The target was a response regulator from Paenibacillus, possibly just one domain of it.

Target sequence: MEAGIHREFPTMSKKINENINVALVDRDSEWCCRFAKLLETETDIHLINTSATKEEAVRASLQLDVDVVVVNATLQPSGCDGLDATKDILAKKDVPVITVASSADPEVIVEAITVGAVNFISKADM

Starting minibinder: MDDDEERRRRRREYRENLRERFRRELEILRELIEEYVEDEEEREYYERLIRRAEDLVERMGESPFAAILVFLILGAFIKRAPLRIPRRLRRARQ

This is the structural model for those sequences.
Amino acid sequence: MEAGIHREFPTMSKKINENINVALVDRDSEWCCRFAKLLETETDIHLINTSATKEEAVRASLQLDVDVVVVNATLQPSGCDGLDATKDILAKKDVPVITVASSADPEVIVEAITVGAVNFISKADM
Amino acid sequence: MDDDEERRRRRREYRENLRERFRRELEILRELIEEYVEDEEEREYYERLIRRAEDLVERMGESPFAAILVFLILGAFIKRAPLRIPRRLRRARQ
């Protein structure tokens, strides 16, 4: 059993990966810390990447085995717009994207769905 | 009317609508697993994920992060399942 224990029968077969790998796209370091702490209580859900820009987010999504991307949509007039990052990720990879934001403003919700996010959660509801 | 109370009411309504969506989506996934997943070990894994998500949905009023965990579980489901699930699962479930 040199490779550790995968199965009772030593067959080269696909295994179910029970670890859920999460990438977070957010510039709010306090919220990123809270998000990371939330996931620490889950033994099979791992925060494997945190990106602060859309270029970092796209690169991480392509280079890492990411199961779900969580993107913080921001209404701030900065270069790291979470909805733009969502659009760029989905243009290159078929991966579920969840959008979170500080506000449940209907315009933000509609735009998140329009760019292809799976769902939207207001940070105020958390 | 109190502005704070109106905001609380809108939050409760949004959360309840989200719980209804999650329940519907999880029911659909359960049906798909039963119909399309032939491997018993794989089916048991997905059934455990669904049960975990169902428990989290019922606790959304007690834990502000429960909804995020449900979304993460649903997302992993979509990516990993060998099912031909409609692509709209990532946006809304019918």

All structures and binding effects here were predicted; none came from measurements.

Once R21M+K79E was introduced into the starting binder, the first reference, the predicted interaction weakened. Binder K79, in helix 3, had formed salt bridges with target D65 and D67 and a hydrogen bond to the V66 backbone, whereas glutamate only rested against target P96. An acid probably suited that acidic patch poorly, but M21, in helix 1, also lost a hydrogen bond to target N119.

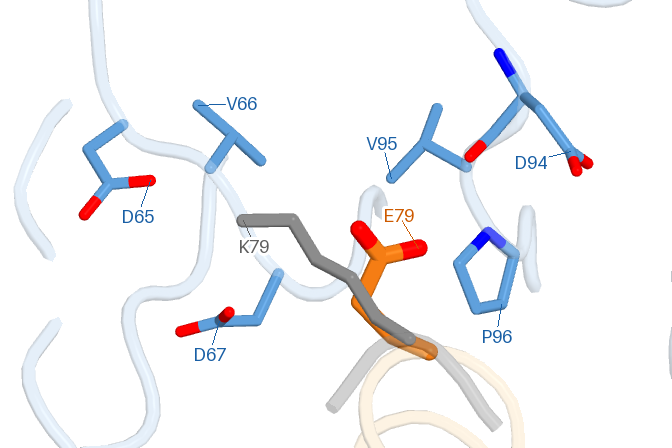
Binder K79E with target D65, V66, D67 and P96, showing the old side chain in gray, the new in orange and target residues in blue. In every panel, a dashed line is a polar contact in that particular model; the description keeps to bonds found in a majority of the models.

In round two, E41D+Y45N+R91H pushed predicted binding sharply downward, and the binder could no longer be placed reliably. Binder Y45, in helix 2, had lain against target I16 and E18, while E41 and R91 had only grazed the target. Losing the ring was the likeliest cause, though it was not tested alone.

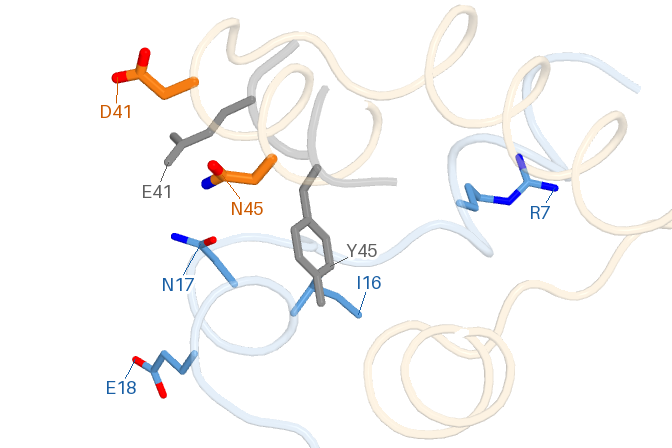
Binder Y45N+E41D with target I16, N17 and E18.

With Y45R+I68L, modelled binding suffered badly, leaving no dependable structure. The tyrosine ring was again removed, and binder I68 had sat among the hydrophobic target residues F35, L38, I121 and M126. Leucine is similarly greasy but branches differently, so either change could have spoiled the fit.

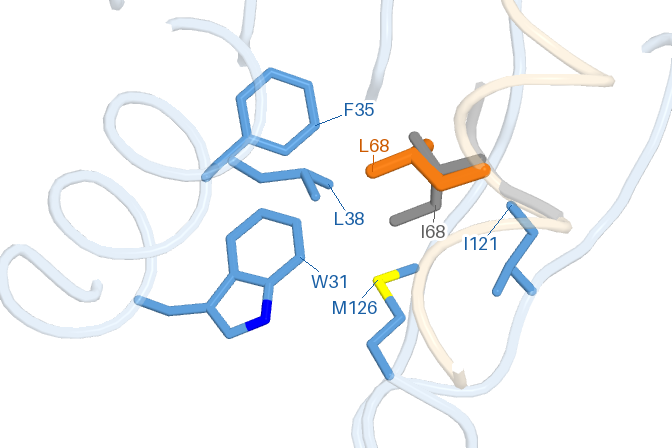
Binder I68L with target F35, L38, I121 and M126.

E42Y+R52W was predicted to leave the binder holding far less tightly, in no trustworthy orientation. Binder E42 had touched target I16, and binder R52 had formed salt bridges from helix 2 to target E42 and D44. Tryptophan could not supply that charge, and either new ring may have been hard to accommodate.

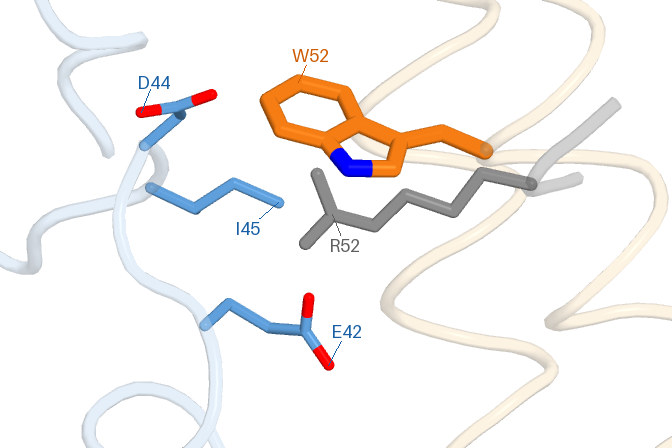
Binder R52W with target E42, D44 and I45.

Once R21L+E42K+R80Y was introduced, the computed interaction weakened greatly, and no convincing complex emerged. Binder R80 had hydrogen-bonded to the backbone of target N17 and N19, leaned on I20 and paired with D67. Tyrosine could hardly have done all that, but the other changes also put contacts with target N119 and I16 at risk.

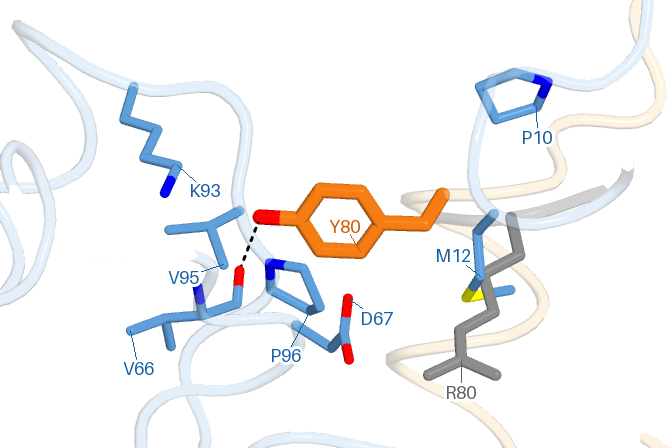
Binder R80Y with target V66, D67, K93 and P96.

In round six, G75A+K79R+R80K pushed predicted binding upward and became the reference. Where glycine had scarcely reached the target, binder A75 fitted against target V68 and P96. Binder R79 preserved the salt bridges to target D65 and D67, despite lying near the positive K93. Binder K80 kept the backbone hydrogen bonds but gave up the bridge to target D67, and binder R90 lost its bridge to target D94. Alanine plausibly filled a gap and steadied helix 3, although its share was not isolated.

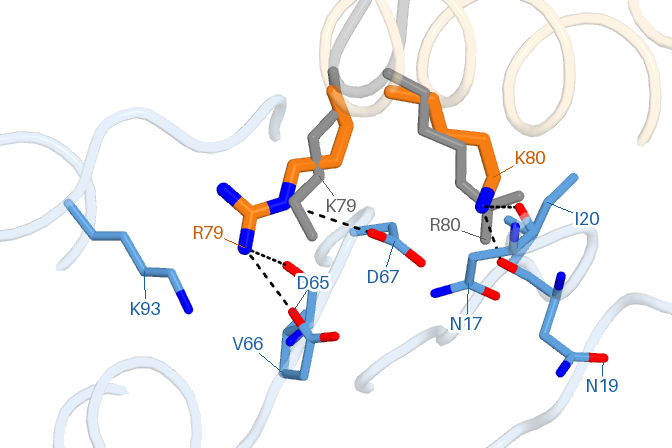
Binder K79R+R80K with target N17, N19, D65, D67 and K93.

As for L72M, predicted binding suffered. Binder L72 had nestled against V22, V68 and I98 on the target's strands. Methionine kept target V22 but exchanged the others for helical F35 and L39, suggesting that shape mattered here as well as hydrophobicity.

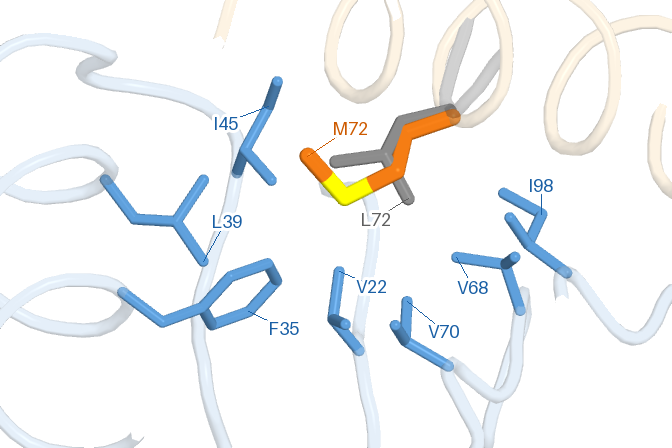
Binder L72M with target V22, F35, L39, V68 and I98.

E40Q+R52Y left the binder with a much looser predicted grip and no reliable placement. Binder E40 had made no lasting contact, so suspicion fell on position 52, where an aromatic ring again replaced the positive partner of target E42 and D44.

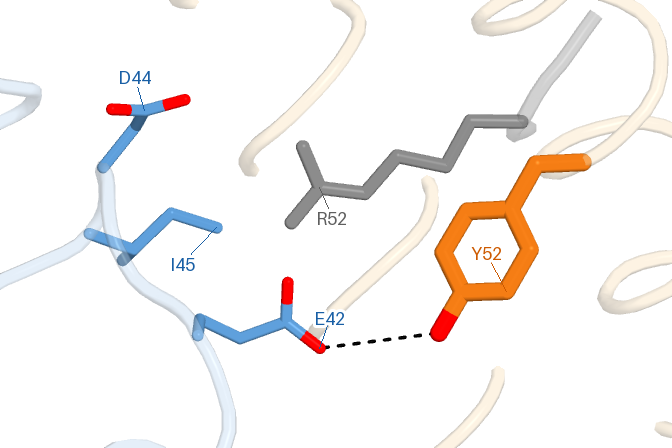
Binder R52Y with target E42, D44 and I45.

Once Y45W+K80R was introduced, the modelled interaction weakened greatly. Binder R80 regained its salt bridge to target D67, and W45 still touched and hydrogen-bonded to target E18. However, the binder shifted, and its R48 lost a salt bridge to that glutamate. Since the starting design had tolerated R80, the bulkier tryptophan was the likelier cause.

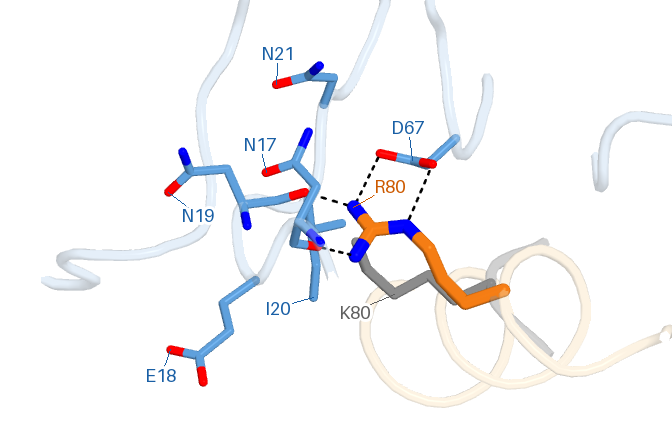
Binder K80R with target N17, N19 and D67.

E44Q moved predicted binding basically nowhere, and the reference stayed. Neither side chain at this helix 2 position engaged the target consistently, so the charge apparently mattered little.

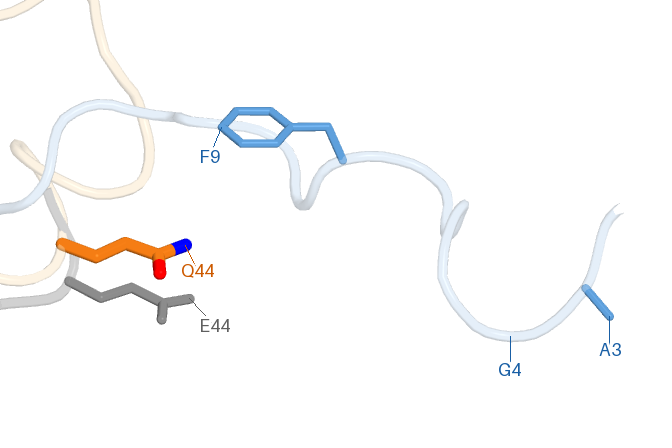
Binder E44Q with target A3, G4 and F9.

In the case of D39N+R48Q, computed binding suffered. Binder loop position 39 had no stable contact before or after, whereas Q48, in helix 2, forfeited the salt bridge to target E18, the more plausible source of the loss.

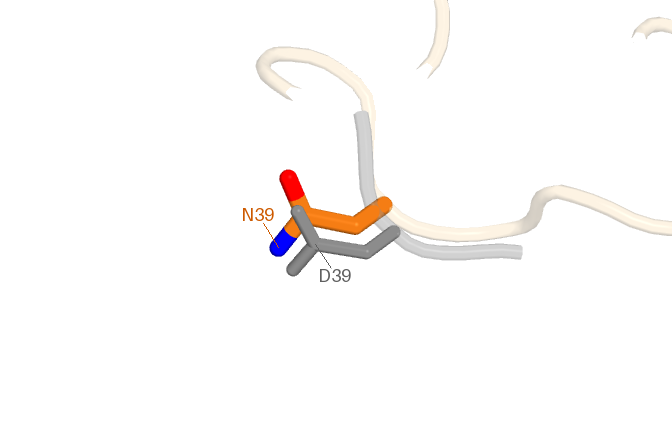
Binder D39N, with the old binder laid onto the new pose and no target residue near enough to draw.

R48T was predicted to leave the binder attached less tightly. The bridge to target E18 vanished again, this time through a single change, supporting the inference that the binder benefited from arginine's charge and reach there.

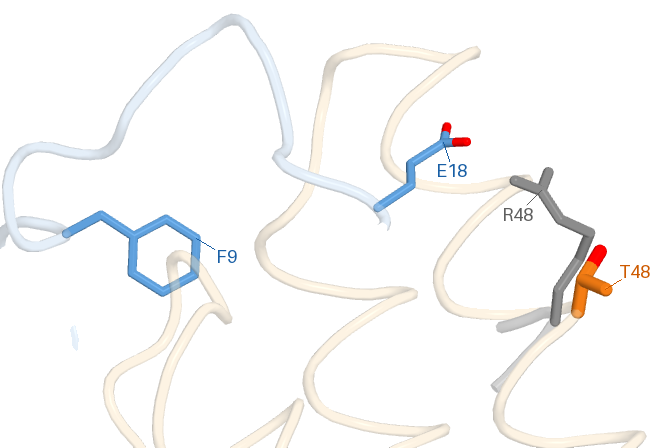
Binder R48T with target F9 and E18.

Once R15F was introduced, the predicted interaction strengthened, and this design became the reference. Neither residue at this helix 1 position held a steady target contact, and binder L69 even lost touch with target L38. The contacts did not explain the gain.

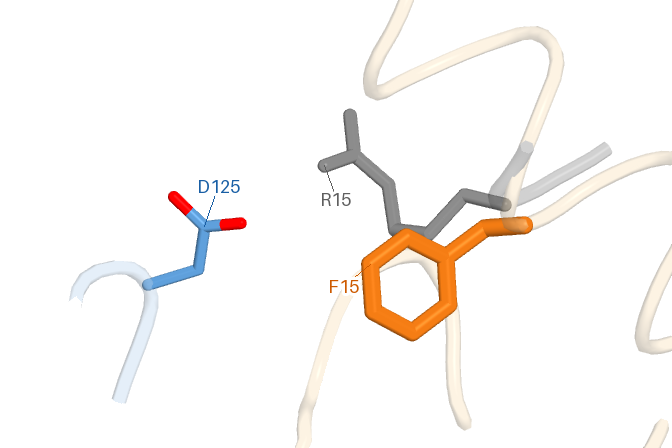
Binder R15F with target D125.

In round fourteen, L69A pushed modelled binding steeply downward. Binder L69, in helix 3, had rested against target E42; alanine lost that contact, and the binder shifted. The leucine's bulk may have helped seat the helix.

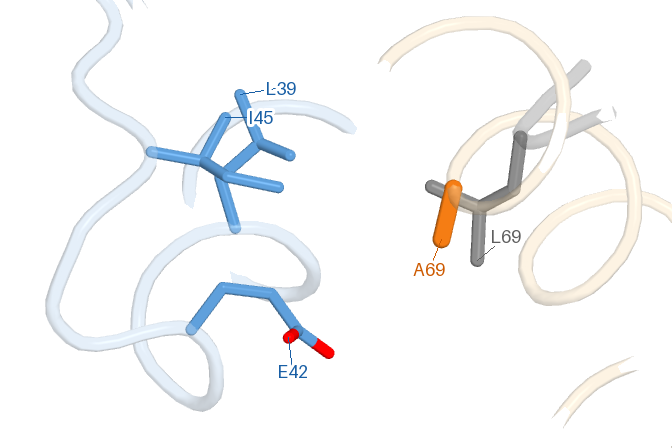
Binder L69A with target L39, E42 and I45.

With R21N+L49Y, predicted binding suffered heavily. The shorter binder N21 lost the hydrogen bond to target N119, while Y49, in helix 2, only brushed target E18, I20 and D44. The binder moved, perhaps to make room for the ring. Its K80 gained contact with target D67 but lost a hydrogen bond to target N17, and its R48 parted from target E18.

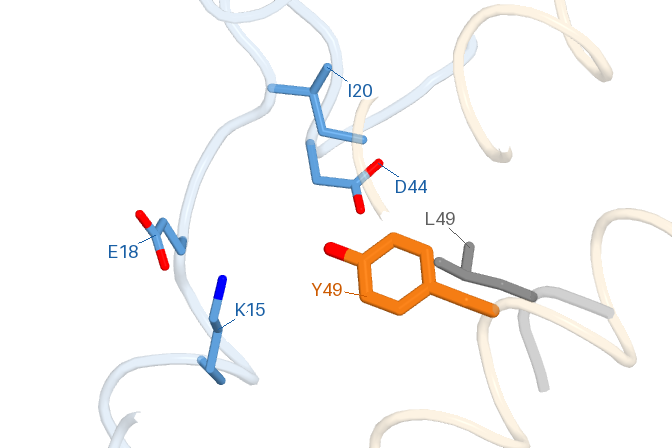
Binder L49Y with target E18, I20 and D44.

R21L+P64H+F65L left the binder with a looser computed hold. Binder H64 added hydrogen bonds to the backbone of target D125 and M126, and binder I68 and L69 picked up target L38. Those gains apparently did not offset binder L65 losing target L39 and M126, and binder L21 losing the hydrogen bond to target N119.

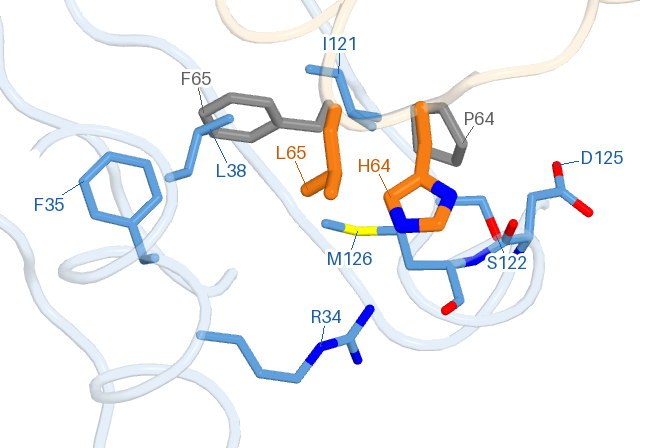
Binder P64H+F65L with target L38, D125 and M126.

Once R11K was introduced, the predicted interaction persisted about unaltered, and the reference was kept. The binder shifted and lost its helix 1 salt bridge to target D125, suggesting that this pairing was dispensable.

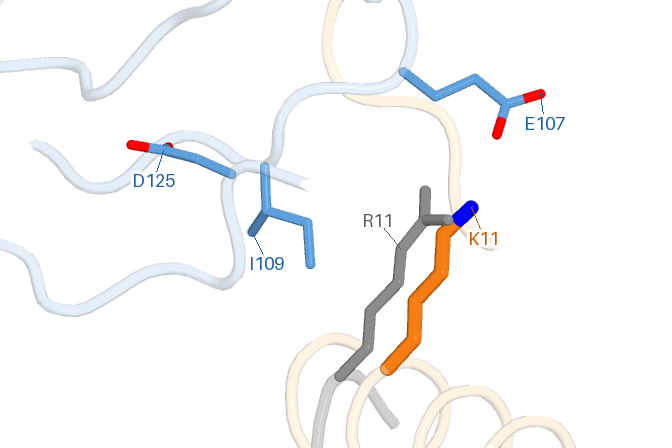
Binder R11K with target E107, I109 and D125.

In round eighteen, A75S+I78T pushed predicted binding downward. Binder S75 still met target V68 and P96, but brought a hydroxyl to nonpolar neighbors. The smaller binder T78 nearly lost target P96, and the binder shifted. Both changes probably made helix 3 a poorer match for this greasy surface.

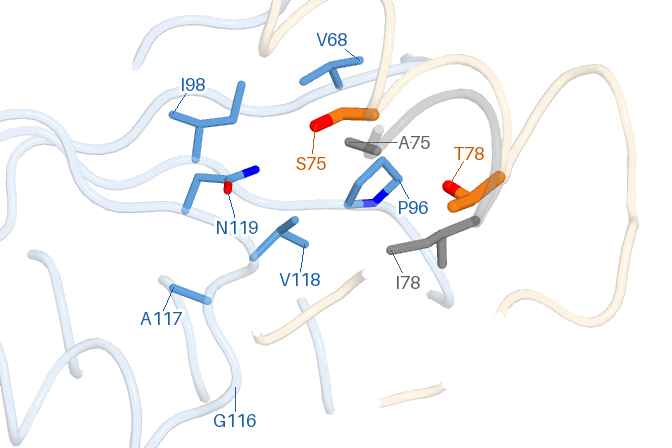
Binder A75S+I78T with target V68, P96 and I98.

As for R52K+F71K, predicted binding improved, giving a new reference. Binder K52 kept the salt bridges to target E42 and D44 and also lay against D44. Binder F71 had contacted target I98, N119 and I121; K71 retained N119 and hydrogen-bonded to the F120 backbone. As the binder resettled, its L49 met target I20 and its I68 and L69 met target L38, although its L72 left target V68. Lysine's nonpolar stem and polar tip may have suited both sites, but neither change was tested alone.

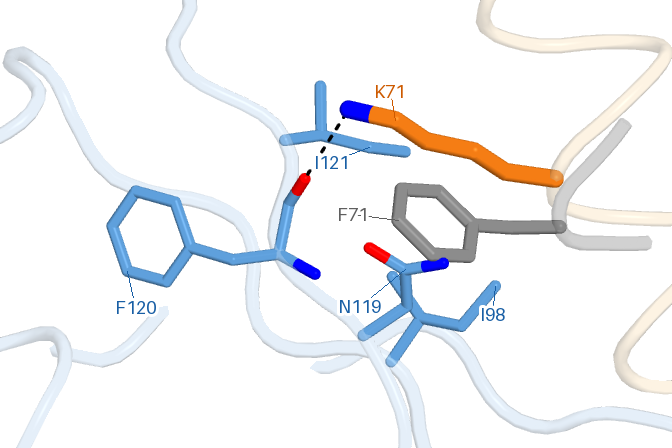
Binder F71K with target I98, N119, F120 and I121.

The best design carried R15F+R52K+F71K+G75A+K79R+R80K and was predicted to bind far better than the start, with a confidently modelled interface.

Final sequence: MDDDEERRRRRREYFENLRERFRRELEILRELIEEYVEDEEEREYYERLIRKAEDLVERMGESPFAAILVKLILAAFIRKAPLRIPRRLRRARQ

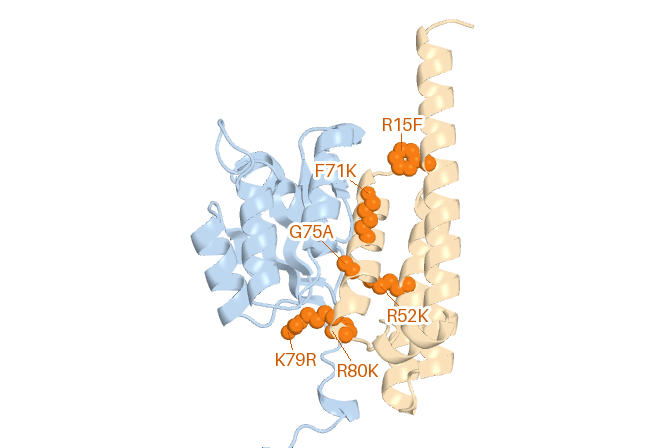
The final complex, with the target pale blue, the binder pale orange and side chains differing from the start as orange spheres.

Overall, the predictions favored a hydrophobic face on binder helix 3: F65, I68 and L69 around target L38, leucine at 72 against target V22, and a small A75 and larger I78 against target P96. Around it, they favored positive binder residues facing target acids, with 48 toward E18, 52 toward E42 and D44, and 79 toward D65 and D67. Binder K71 and K80 supplied hydrogen bonds to the target backbone, Y45 covered target I16 and E18, and F15 helped for no evident reason.

The predictions disfavored neutralizing binder R48, shrinking L69 or placing methionine at 72. Less certainly, because the changes came in groups, they also disfavored replacing binder R21 or Y45, aromatic rings at 49, 52 or 80, an acid at 79, and polar side chains at 75 and 78.